# Designing a minibinder against a CARD protein surface

How can a small helical protein grip a surface where charged side chains, hydroxyl groups and greasy patches lie side by side? Burying a nonpolar group is generally favorable, but a polar group that gives up its water needs a new partner. That is the problem posed by this site on a CARD domain-containing protein from Percomorphaceae.

Target sequence: MAGMELRRVASQFVVKASGAVLHQLLDRLLEDGVLKDEERYSIRKEMLTRASKARRLIDCVIKKGHTASKKLIDHLQKIDPVLHHELGLTSAQPGMSGLSCDPNLLEEPRSSADH

Starting 76-residue minibinder: SYYYYYYMIEEMLKEAKNFLEALEKDPSKKSKKEELEKLRQKLDKKEEEVKNKGVDEEDFKELAKEINKIEERFLN

Structures and outcomes alike are computed predictions, unconfirmed by experiment. Each candidate makes its substitutions in the binder, working from the best design so far.

## 1. What do Asp44→Leu and Phe60→Ile do together?

Result: Predicted binding is much stronger, and both substitutions carry forward. The starting design has no reliable placement on the target; now Ile60, in binder helix 3, rests against target Met47, a natural hydrophobic pairing. Leu44, in helix 2, makes no lasting target contact. Their separate contributions are unknown.

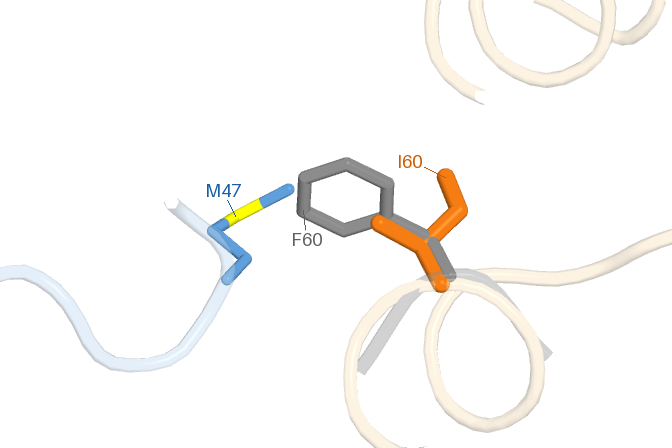
Phe60→Ile near target Met47, with the old binder laid onto the new pose: old side chain gray, new orange, target residues blue. Here and below, any dashes link polar atoms that lie close in one sampled model; only those that persist from model to model count as bonds in the text.

## 2. Does one methylene matter in Glu15→Asp?

Result: The modelled interaction gets stronger, and Asp15 stays. In binder helix 1, Glu15 hydrogen-bonds to target Thr49 and Ser52. Aspartate trades those bonds for a salt bridge with target Arg55 while still touching Ala51. Binder Glu11 also gains a bridge to Arg55, so better charge pairing is a plausible explanation.

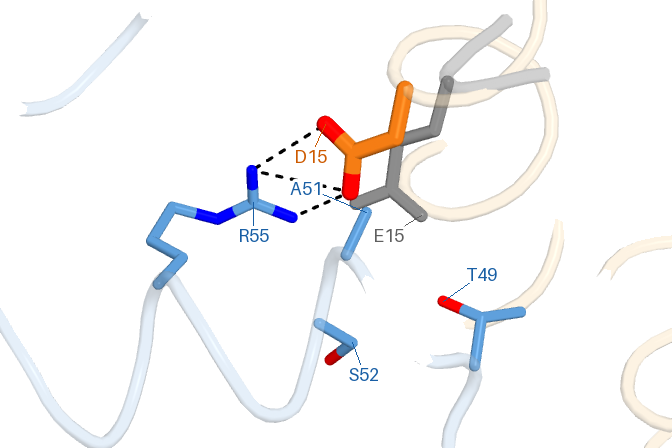
Glu15→Asp among target Thr49, Ala51, Ser52 and Arg55.

## 3. What happens when Glu71→Gln turns an acid into an amide?

Result: Predicted binding is much weaker, so Glu71 remains. This helix 3 residue forms a salt bridge with target Arg50, where glutamine manages only a hydrogen bond. The two side chains are nearly the same size, which suggests that the charge matters.

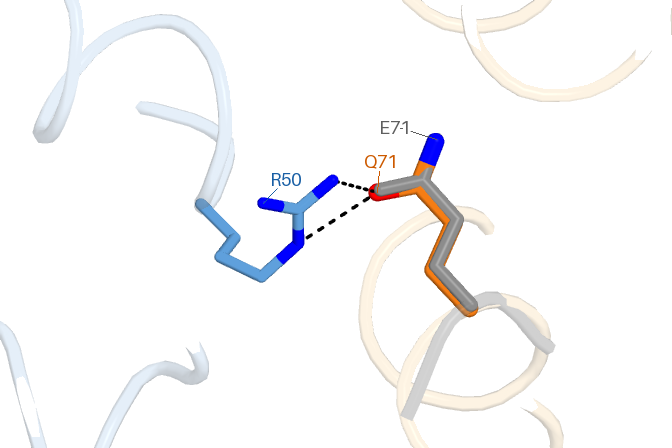
Glu71→Gln beside target Arg50, with the old binder laid onto the new pose.

## 4. How does helix 3 respond to Ala64→Lys and Asn68→Val?

Result: The pair is expected to hurt greatly and is dropped. Both original residues touch target Thr49, and Asn68 hydrogen-bonds to the backbone of target Arg50. Lysine may crowd the site, and valine's side chain cannot hydrogen-bond, but the candidate's placement is too uncertain to check either idea.

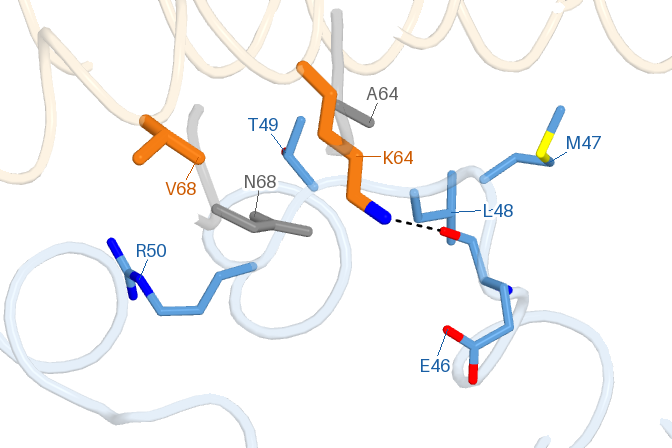
Ala64→Lys and Asn68→Val along target residues Glu46 to Arg50.

## 5. What follows from Asp15→Glu with Leu75→Tyr?

Result: The modelled interaction gets much weaker, and neither is kept. Tyr75 retains leucine's contacts with target Lys16, Ser18 and Arg50, reaches Ala17, and hydrogen-bonds to Arg50 and the Val15 backbone. Binder Glu15 regains its earlier hydrogen bonds and still pairs with target Arg55. However, binder Glu11 loses Arg55, and binder Glu72 loses its bond to the target Gly19 backbone. Undoing candidate 2 probably explains part of the decline.

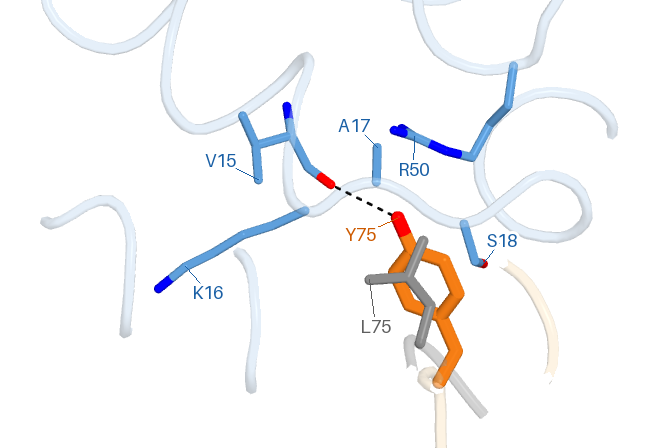
Leu75→Tyr among target Val15, Lys16, Ala17, Ser18 and Arg50.

## 6. How do Glu11→Tyr and Asn68→Thr fare?

Result: Predicted binding is weaker, and the pair is set aside. Glu11 forms salt bridges with target Arg55 and Arg56, whereas tyrosine only grazes Ser52 and Arg55. Binder Thr68 keeps the bond to the target Arg50 backbone but leans on Arg50 instead of Thr49. Lost charge pairing may contribute, though neither substitution is isolated.

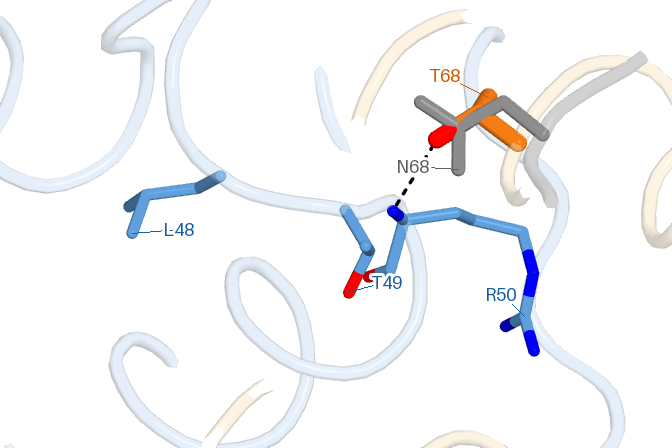
Asn68→Thr beside target Leu48, Thr49 and Arg50.

## 7. What do two smaller side chains do in Phe19→Leu and Glu71→Asp?

Result: Together they are expected to hurt badly, so the originals remain. Leu19 loses phenylalanine's contact with target Val15, and Asp71 gives up the bridge to target Arg50, merely brushing Thr49. The whole binder shifts, and its Ala22, Glu72 and Leu75 lose contacts too. Reduced reach at either position could be responsible.

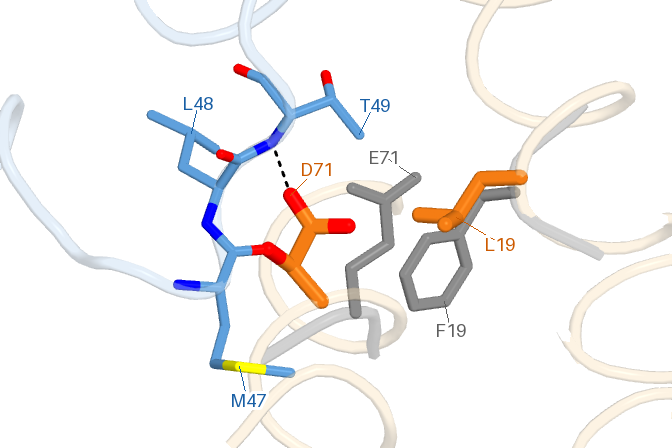
Glu71→Asp and Phe19→Leu with target Met47, Leu48 and Thr49, the old binder laid onto the new pose.

## 8. What if Glu71→Asp comes with Glu72→Asp?

Result: The modelled interaction gets far weaker, and both are discarded. Here Asp71 keeps the salt bridge with target Arg50, but Asp72 loses the bond to the target Gly19 backbone. Binder Glu11 and Asp15 also lose their bridges to target Arg55. Preserving charge apparently does not preserve the geometry.

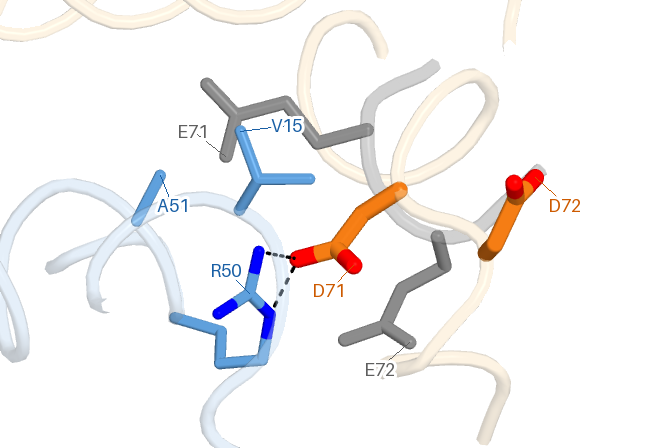
Glu71→Asp and Glu72→Asp with target Val15, Arg50 and Ala51, the old binder laid onto the new pose.

## 9. What does an aromatic ring bring in Asp15→Trp?

Result: Predicted binding is far weaker, so Asp15 stays. Aspartate sits against target Ala51 and pairs with Arg55; with tryptophan, no dependable binding arrangement emerges. Added bulk, lost charge or both could account for this.

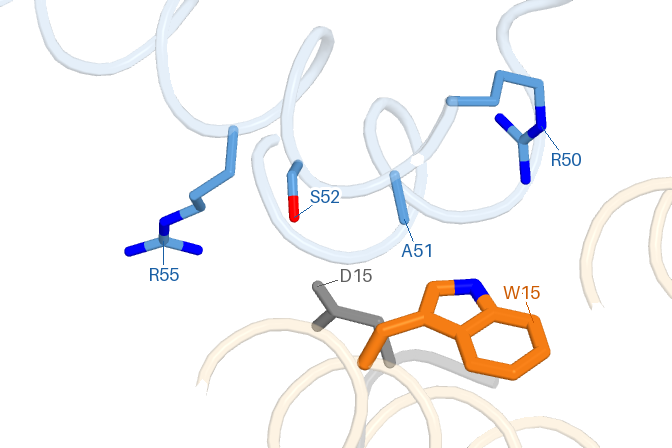
Asp15→Trp near target Arg50, Ala51, Ser52 and Arg55.

## 10. Where do Tyr4→Trp and Asn68→His lead?

Result: This combination is expected to hurt severely and is rejected. Tyr4 has no persistent target contact at this stage, while Asn68 engages target Thr49 and the Arg50 backbone. Histidine may fit that loop poorly, but the candidate cannot be placed reliably, so the cause stays open.

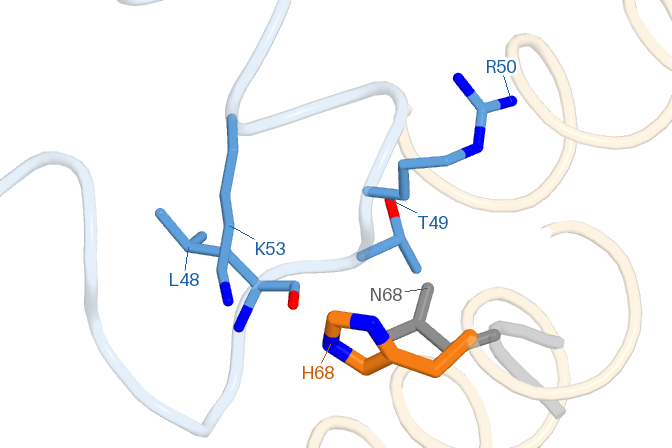
Asn68→His with target Leu48, Thr49, Arg50 and Lys53, the variant laid onto the earlier design's pose.

## 11. How does a polar-to-nonpolar swap, Asn18→Leu, play out?

Result: It is expected to help, and Leu18 joins the best design so far. Asparagine has no regular partner on the target, whereas leucine nestles against target Ser11, Val14 and Val15, probably burying nonpolar surface. Along helix 1, binder Glu11 and Met12 gain backbone hydrogen bonds to target Ser52, although Glu11 loses its Arg55 bridge.

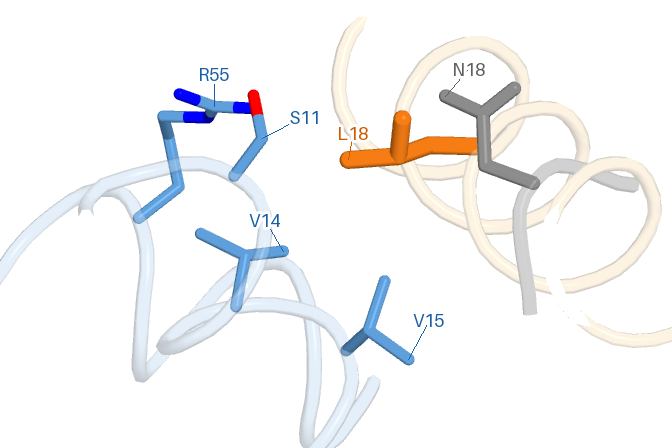
Asn18→Leu with target Ser11, Val14, Val15 and Arg55.

## 12. What does Tyr4→Trp do on its own?

Result: The modelled interaction gets much weaker, and Tyr4 is retained. In the best design so far, tyrosine now lies against target Lys45 and hydrogen-bonds to it. Tryptophan only skims target Met47, which binder Tyr5 and Met12 no longer cover. Its larger ring, lacking a hydroxyl, may unsettle this end of helix 1.

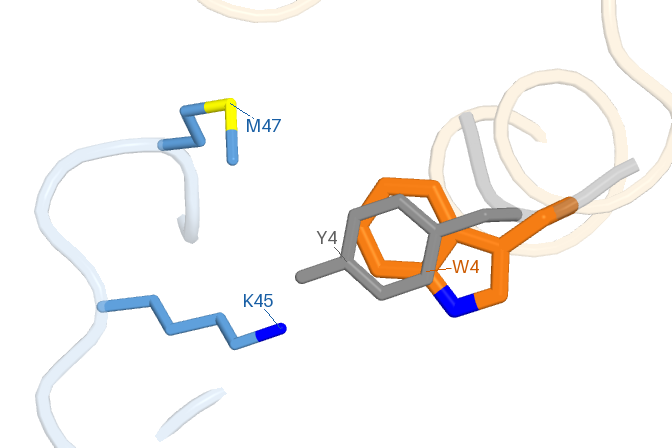
Tyr4→Trp near target Lys45 and Met47.

## 13. What comes of two leucines, Ala22→Leu and Ile67→Leu?

Result: Predicted binding is much weaker, and neither carries forward. Leu22 adds target Lys16 to alanine's Val15 contact, but Leu67 nearly loses isoleucine's contact with target Thr49. Despite new polar contacts elsewhere, binder Tyr5 and Met8 leave target Met47. Either change in shape might disturb how the helices sit.

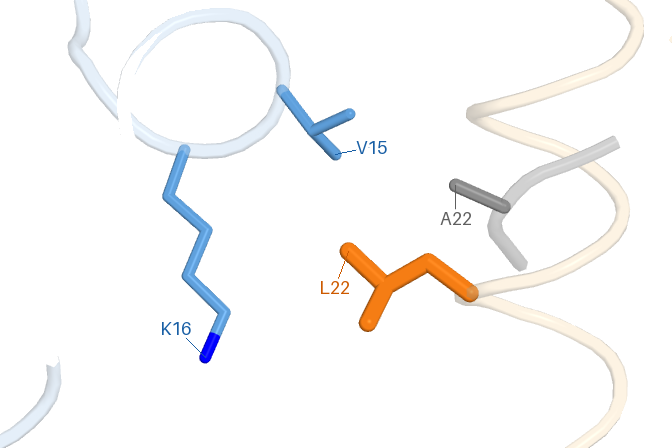
Ala22→Leu beside target Val15 and Lys16.

## 14. How does the interface take Glu71→His?

Result: Histidine is expected to hurt greatly, so glutamate stays. The bridge to target Arg50 gives way to a complex with no trustworthy arrangement. Histidine is mostly neutral, so this agrees with the inference from glutamine that negative charge matters here.

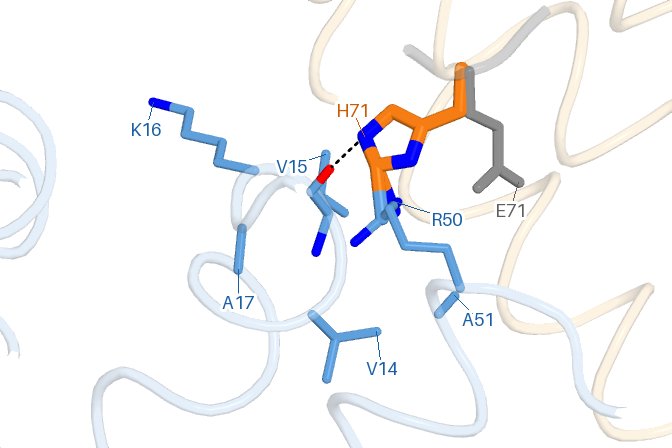
Glu71→His with target Val14 to Ala17, Arg50 and Ala51.

## 15. What is the effect of Glu57→Val?

Result: The modelled interaction gets far weaker, and Glu57 remains. From helix 3, glutamate lies against target Met47, which valine scarcely reaches. Binder Tyr4, Tyr5 and Glu11 lose contacts as well. A charged residue can pack through its methylene groups, so length may matter more here than hydrophobicity.

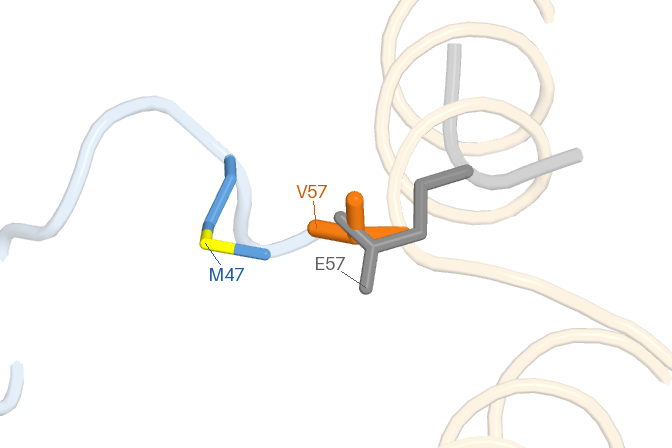
Glu57→Val near target Met47, with the old binder laid onto the new pose.

## 16. What changes with Leu18→Gln?

Result: Predicted binding is weaker, so Leu18 is kept. Glutamine does not sustain leucine's contacts with target Ser11, Val14 and Val15, and binder Tyr4, Tyr5 and Met8 also lose contacts. Both amides tried here trail leucine, suggesting a preference for a nonpolar side chain.

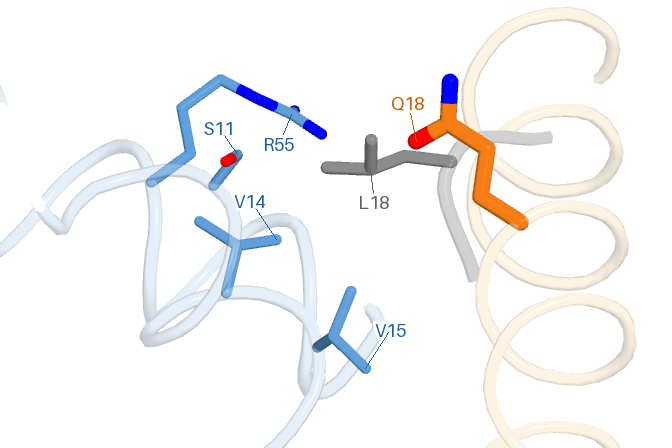
Leu18→Gln with target Ser11, Val14, Val15 and Arg55.

## 17. How does Glu72→Asp behave alone?

Result: The modelled interaction gets weaker, and Glu72 stays. Glutamate rests on target Ser18 and hydrogen-bonds to the Gly19 backbone, while aspartate makes only glancing contact with Gly19 and Arg50. Binder Tyr4, Tyr5 and Met8 again lose contacts. With charge unchanged, shorter reach is the likely cause.

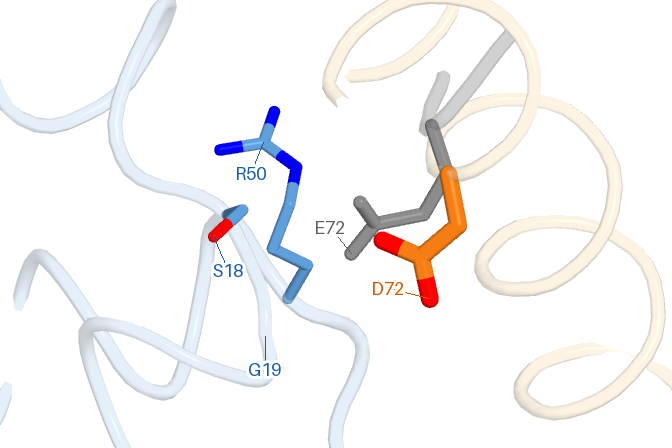
Glu72→Asp near target Ser18, Gly19 and Arg50.

## What does this target want from a binder?

The best design overall is candidate 11, carrying Glu15→Asp, Asn18→Leu, Asp44→Leu and Phe60→Ile. Its interface is confidently modelled, and its predicted binding is much stronger than the starting design's.

Final sequence: SYYYYYYMIEEMLKDAKLFLEALEKDPSKKSKKEELEKLRQKLLKKEEEVKNKGVDEEDIKELAKEINKIEERFLN

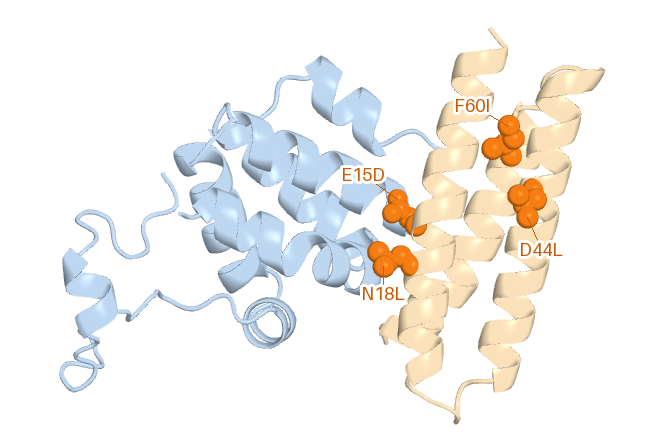
The final complex, with the target pale blue, the binder pale orange and side chains that differ from the start as orange spheres.

The predictions favor acids of suitable length on binder helices 1 and 3: a short Asp15 facing target Arg55, Glu71 facing Arg50, and Glu72 reaching the Gly19 backbone. They also favor a nonpolar Leu18 against target Val14 and Val15, Tyr4 against target Lys45, and a long Glu57 against target Met47, which binder Tyr5, Met8, Met12 and Ile60 help cover.

Support for other positions is less direct because they change only in pairs. It points toward keeping binder Glu11 opposite target Arg56, Phe19 and Ala22 on target Val15, Ala64, Ile67 and Asn68 along the target's Thr49–Arg50 stretch, and Leu75 by target Lys16.

The predictions argue against neutralizing binder position 71, shortening 57 or 72, placing an amide at 18, or introducing tryptophan at 4 or 15. They also favor judging the interface as a whole, since a new local contact can come with losses elsewhere.